# Redesigning a nanobody against a bacterial RidA family protein

The target is a bacterial RidA family protein: MSRSSKEVFYHGKDFTKDFGYAQAVTVGSTLYISGTVSLDDEGKLVAPGDIRGQTRRIYEDLQRILEVHGVTFSDVIKEAIFTTDIDRFKEEAMPVRAEFYQGHTLPASSAWLQVSRLAFPEFLVEIEAIAVLP

The starting binder is a 120-residue nanobody: QVQLQESGGGSVQAGGSLRLSCVASGSTSGIATMDWYRQAPGKQRELVAGISFFGVTKYGDFVKGRFTISRDNAKNTVYLQMDSLKPEDTAVYYCAASESLSLSVPPDYWGHGTQVTVSS

The target's site combines helical residues Phe15, Asp18 and Phe19 with loops around Leu39 to Leu45 and Arg117 to Phe123, mixing hydrophobic and charged side chains. All three of the nanobody's binding loops, CDR1, CDR2 and CDR3, reach it. Numbering runs sequentially along each chain rather than by an antibody scheme.

Every structure and outcome here is computed, not measured. Each design is compared with the baseline, the best design so far.

## T33R

Problem: Binder Thr33, in CDR1, has no steady contact with the target. Is the T33R variant predicted to be the better binder here?

Solution: No, it is predicted to be worse. No reliable pose emerges, and Thr33 has no contacts whose loss would explain this. The starting design remains the baseline.

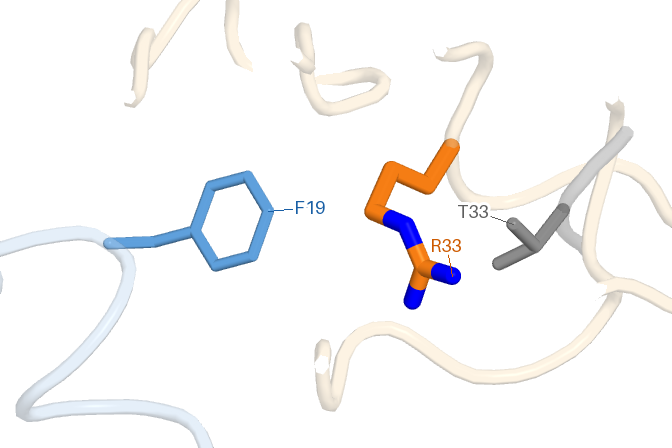
T33R is shown with target Phe19, the old side chain gray, the new one orange and the target blue. The close-ups each come from a single predicted structure, whose polar contacts are dashed; the discussion ignores those that don't recur across predictions.

## G30H+L101N+V105I

Problem: Binder Gly30 (CDR1) grazes target Phe120 and Glu122. In CDR3, Leu101 rests against target Phe19, Leu39 and Phe120 and shares a backbone hydrogen bond with Gly43, while binder Val105 meets target Glu42. Is complex formation predicted to be favoured or disfavoured by G30H+L101N+V105I?

Solution: Strongly disfavoured, and the binder cannot be placed with confidence. Polar asparagine probably suits the hydrophobic patch poorly, though any of the changes could contribute.

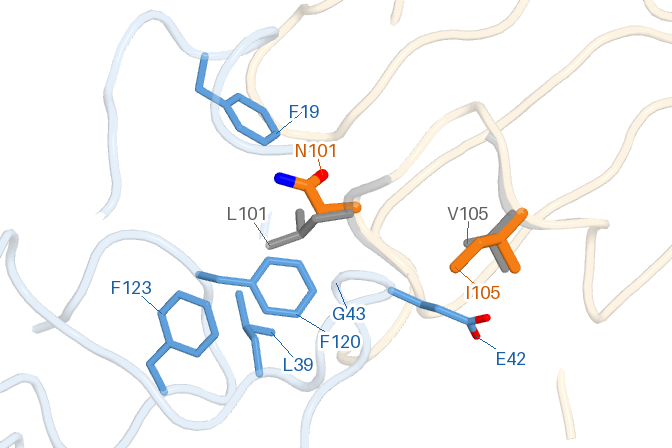
L101N+V105I is laid onto the earlier pose, with target Phe19, Leu39, Glu42, Gly43, Phe120 and Phe123.

## S102H

Problem: Binder Ser102, in CDR3, lies against target Phe15. Assume S102H is introduced. Is binding predicted to drop?

Solution: Yes, it is predicted to drop, and the pose becomes uncertain. A histidine ring may need more room than the space beside Phe15 offers.

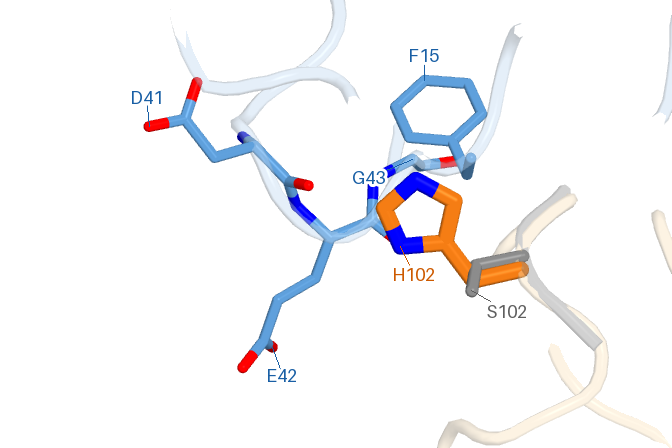
S102H is laid onto the earlier pose, with target Phe15, Asp41, Glu42 and Gly43.

## S52T

Problem: Binder Ser52, in CDR2, only brushes target Phe19. Is S52T a predicted upgrade over the baseline for binding?

Solution: No, it is a predicted downgrade, with no dependable pose. Threonine's extra methyl group might disturb the loop, but the contacts do not settle the cause.

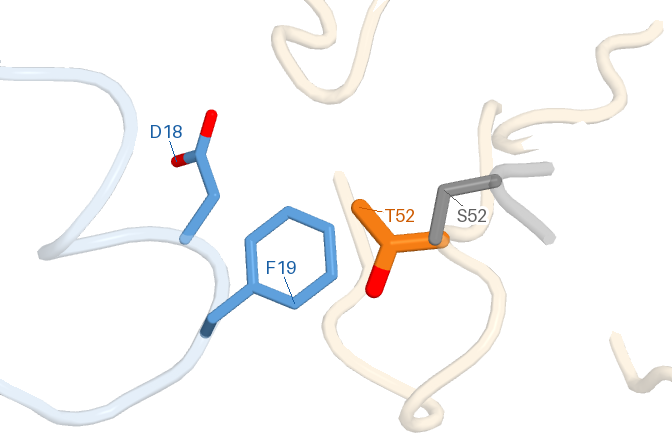
S52T is shown with target Asp18 and Phe19.

## A32T

Problem: Binder Ala32, in CDR1, sits against target Phe120. Would A32T be expected to compromise the binder's hold?

Solution: Yes, the predicted hold weakens, and the binder's placement is unclear. A branched, partly polar side chain may fit against that ring less well than a methyl group. The baseline is still the starting design.

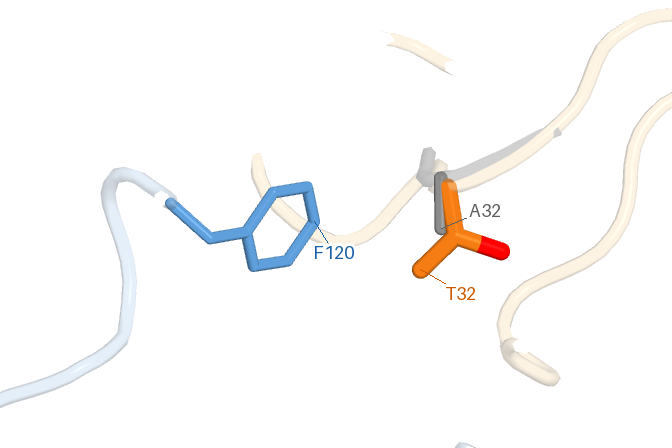
A32T is laid onto the earlier pose, with target Phe120.

## S27K+S52N+F53Y

Problem: Binder Ser27 (CDR1) makes no lasting contact. In CDR2, Ser52 brushes target Phe19, and Phe53 leans on target Phe120 and Pro121. Rate S27K+S52N+F53Y for predicted binding: helps, hurts, or neutral?

Solution: It helps greatly in the prediction, and all three changes enter the baseline. Tyr53 keeps the ring's packing and adds a hydrogen bond to target Arg117. Lys27 has no steady partner, and Asn52 still only skims target Phe19. Tyrosine's hydroxyl is thus a plausible source of the gain, although this design does not isolate it.

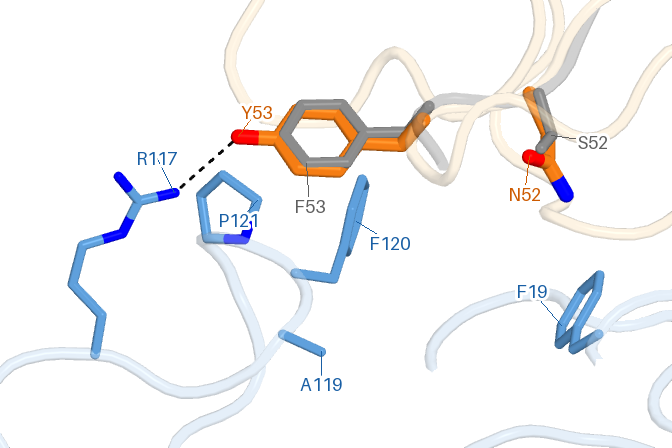
F53Y+S52N is shown with target Phe19, Arg117, Ala119, Phe120 and Pro121.

## Y53F+F54M+D108E

Problem: Binder Tyr53 hydrogen-bonds to target Arg117, and its neighbour Phe54 covers target Phe19 and Ala119. In CDR3, Asp108 forms a salt bridge with target Lys44. Is Y53F+F54M+D108E predicted to give the better binder?

Solution: No, it is predicted to be worse. Phe53 and Met54 keep their positions' packing partners, and binder Leu101 gains target Phe123. However, the hydrogen bond disappears and Glu108 hardly reaches target Lys44. Losing these polar links probably outweighs the added packing.

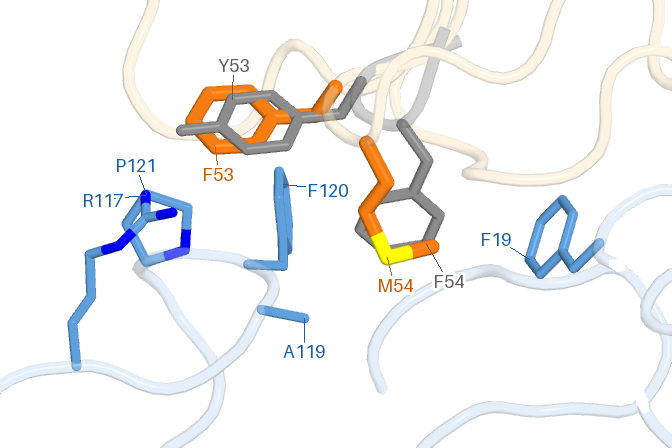
Y53F+F54M is shown with target Phe19, Arg117, Ala119, Phe120 and Pro121.

## S100R

Problem: Binder Ser100, in CDR3, hydrogen-bonds to the backbone of target Glu42 and lies against Lys44. Does the prediction favour or disfavour complex formation with S100R?

Solution: It disfavours it. Arg100 trades the backbone bond for a salt bridge with target Glu42, bringing its positive charge close to Lys44. Binder Glu99 replaces Asp108 as that lysine's partner, binder Asn52 settles onto target Phe19, and binder Leu101 loses target Phe120. Repulsion and rearrangement may cost more than the new contacts return.

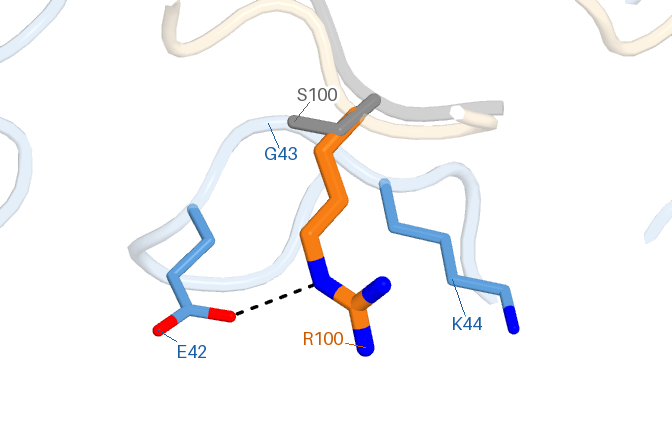
S100R is shown with target Glu42, Gly43 and Lys44.

## N52G+L101F+S102N

Problem: Binder Asn52 skims target Phe19, binder Leu101 occupies the target's Phe19, Leu39 and Phe120 patch, and binder Ser102 meets target Phe15. Suppose N52G+L101F+S102N is introduced. Is binding predicted to drop?

Solution: Yes, a drop is predicted, even though Phe101 adds contacts with target Phe15 and Phe123. Asn102 stays against target Phe15, while Gly52 has no steady contact. Glycine might loosen CDR2, but the contacts do not identify a culprit.

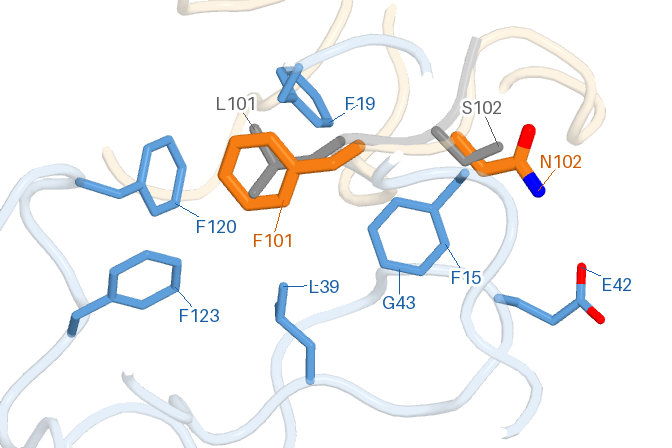
L101F+S102N is shown with target residues including Phe15, Phe19, Leu39, Phe120 and Phe123.

## L101V

Problem: Binder Leu101 touches target Phe19, Leu39 and Phe120, with its backbone bonded to Gly43. Is L101V an upgrade in predicted binding?

Solution: No, it is a downgrade. Val101 retains the backbone bond and contacts target Phe15, Phe19 and Gly43, but loses Leu39 and Phe120. Valine is hydrophobic, yet apparently too short to span the patch.

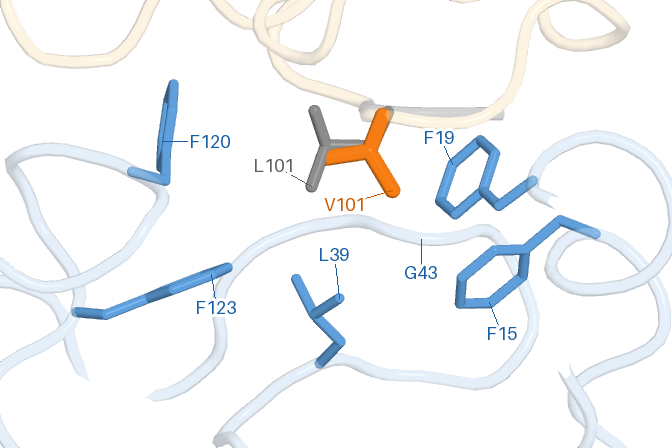
L101V is shown with target Phe15, Phe19, Leu39, Gly43, Phe120 and Phe123.

## L101Y

Problem: Binder Leu101 again starts among target Phe19, Leu39 and Phe120. Would L101Y likely compromise the modelled hold on the target?

Solution: Yes, severely, and no trustworthy pose remains. Phenylalanine can be modelled here, so the likely trouble is tyrosine's hydroxyl, which adds length and polarity in hydrophobic surroundings. The baseline remains S27K+S52N+F53Y.

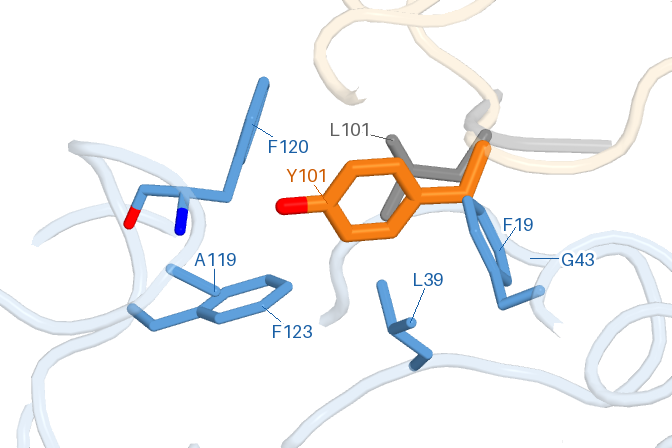
L101Y is shown with target Phe19, Leu39, Gly43, Ala119, Phe120 and Phe123.

## T28E+L101F+S104T

Problem: Binder Thr28 (CDR1) and Ser104 (CDR3) have no steady contacts, while Leu101 occupies the same hydrophobic patch. Rate T28E+L101F+S104T: is it predicted to help, hurt, or be neutral?

Solution: It is predicted to help, and all three changes join the baseline. Phe101 keeps leucine's contacts and adds target Phe123. Binder Phe54 also reaches that ring, while binder Ala32 leaves target Phe120. Glu28 and Thr104 find no steady partners. Fuller aromatic packing may explain the gain, but L101F also appears in an earlier losing design, so its companions matter.

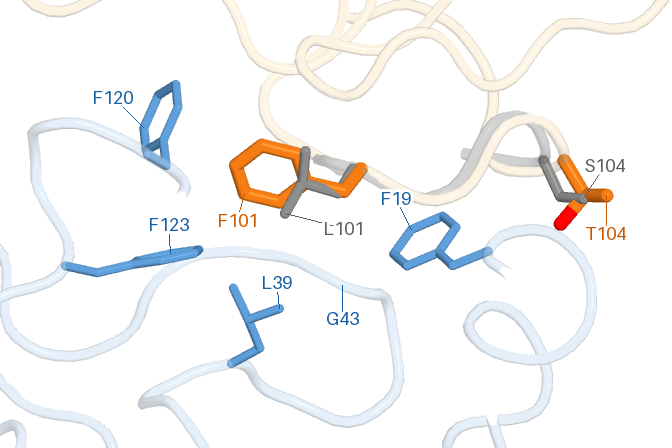
L101F+S104T is shown with target Phe19, Leu39, Gly43, Phe120 and Phe123.

## N52D+S100Q+F101M

Problem: Binder Asn52 skims target Phe19, binder Ser100 bonds to the backbone of target Glu42, and binder Phe101 fills the hydrophobic patch. Is N52D+S100Q+F101M predicted to make a better binder?

Solution: No, it is predicted to be far worse, with no convincing pose. Glutamine may be too long to keep serine's bond, methionine gives up the ring, and aspartate brings charge near target Phe19. Their effects cannot be separated.

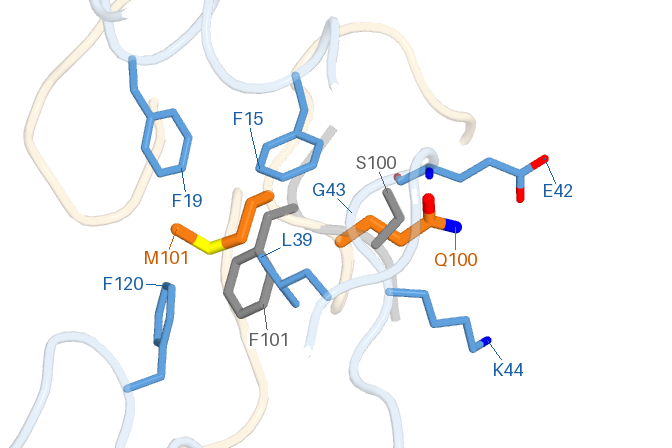
F101M+S100Q is shown with target residues including Phe19, Leu39, Glu42, Lys44 and Phe120.

## S29G+E99N+F101L

Problem: Binder Ser29 (CDR1) hydrogen-bonds to target Glu122. In CDR3, Glu99 grazes target Gly43 and Lys44, and Phe101 fills the patch. Is modelled complex formation favoured or disfavoured by S29G+E99N+F101L?

Solution: Neither; it is about the same, and the baseline stays. Leu101 reaches the same partners as phenylalanine, Asn99 makes only light contact, and Gly29 loses the hydrogen bond. Binder Ala32 regains target Phe120, while binder Phe54 loses target Phe123 and binder Asp108 its salt bridge. Leucine seems serviceable here, though the contacts do not fully explain the tie.

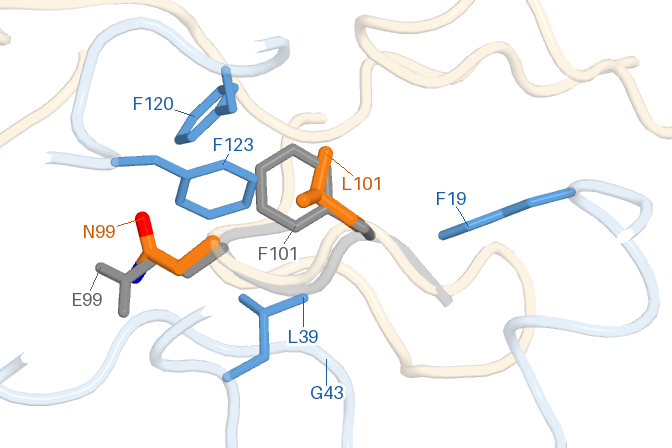
F101L+E99N is shown with target Phe19, Leu39, Gly43, Phe120 and Phe123.

## S29W+G30L+Y53S

Problem: Binder Ser29 bonds to target Glu122, and binder Gly30 grazes target Phe120. Binder Tyr53 engages target Arg117, Phe120 and Pro121. Assume S29W+G30L+Y53S is introduced. Is binding predicted to drop?

Solution: Yes, it is predicted to drop sharply, leaving the pose unresolved. Serine cannot replace tyrosine's ring, and two bulky residues may crowd CDR1. Either could be responsible.

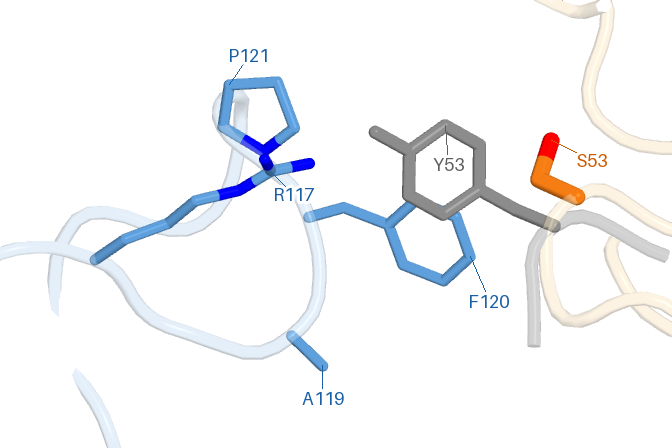
Y53S is shown with target Arg117, Ala119, Phe120 and Pro121.

## T33R

Problem: Binder Thr33 has no steady target contact in the current baseline. Is T33R a predicted upgrade over this baseline?

Solution: Yes, it is a predicted upgrade, and it is kept. Arg33 has no steady target contact either, so direct contacts do not explain the gain. The same change sets back the starting design, which suggests an indirect effect that depends on the surrounding sequence.

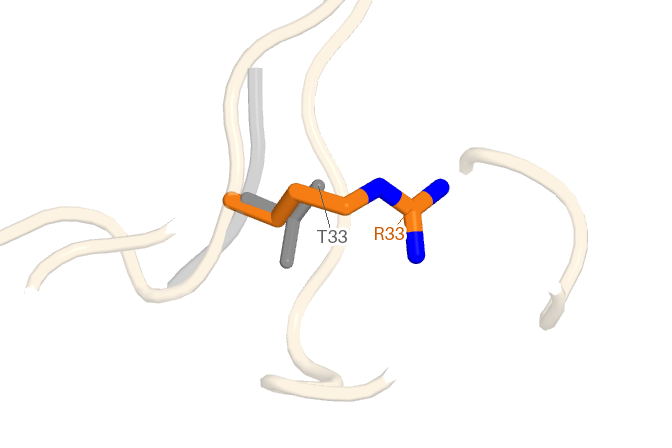
T33R is shown with no target residue close enough to be drawn.

## The resulting nanobody

The best design carries S27K+T28E+T33R+S52N+F53Y+L101F+S104T: QVQLQESGGGSVQAGGSLRLSCVASGKESGIARMDWYRQAPGKQRELVAGINYFGVTKYGDFVKGRFTISRDNAKNTVYLQMDSLKPEDTAVYYCAASESFSLTVPPDYWGHGTQVTVSS

It is predicted to bind far better than the start, with a confidently modelled interface. In this model, binder Lys27 forms a salt bridge with target Glu122, and binder Leu103 meets target Asp18. Binder Tyr53 keeps its packing but no longer shows the bond to target Arg117.

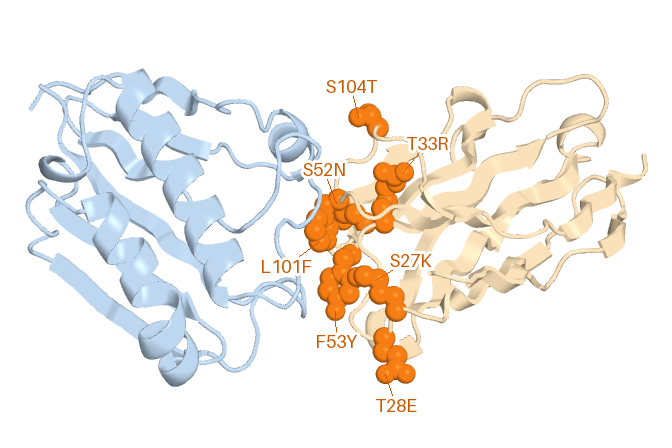
The final complex has the target in pale blue, the binder in pale orange and the changed side chains as orange spheres.

## What this target wants

The predictions favour phenylalanine or leucine at binder position 101, against target Phe19, Leu39, Phe120 and Phe123, with a backbone bond to Gly43. They also favour aromatic residues in CDR2, with Tyr53 on target Phe120 and Pro121, and binder Phe54 on target Phe19 and Ala119.

Around this core, the favoured design keeps small serines at binder positions 29, 100 and 102, facing target Glu122, Glu42 and Phe15 respectively. Binder Lys27 and Asp108 supply opposite charges for target Glu122 and Lys44.

The predictions disfavour short or polar side chains at binder position 101, arginine at 100, histidine at 102 and, in the starting design, threonine at 32 or 52. They also support retesting a rejected change such as T33R once the surrounding sequence has changed.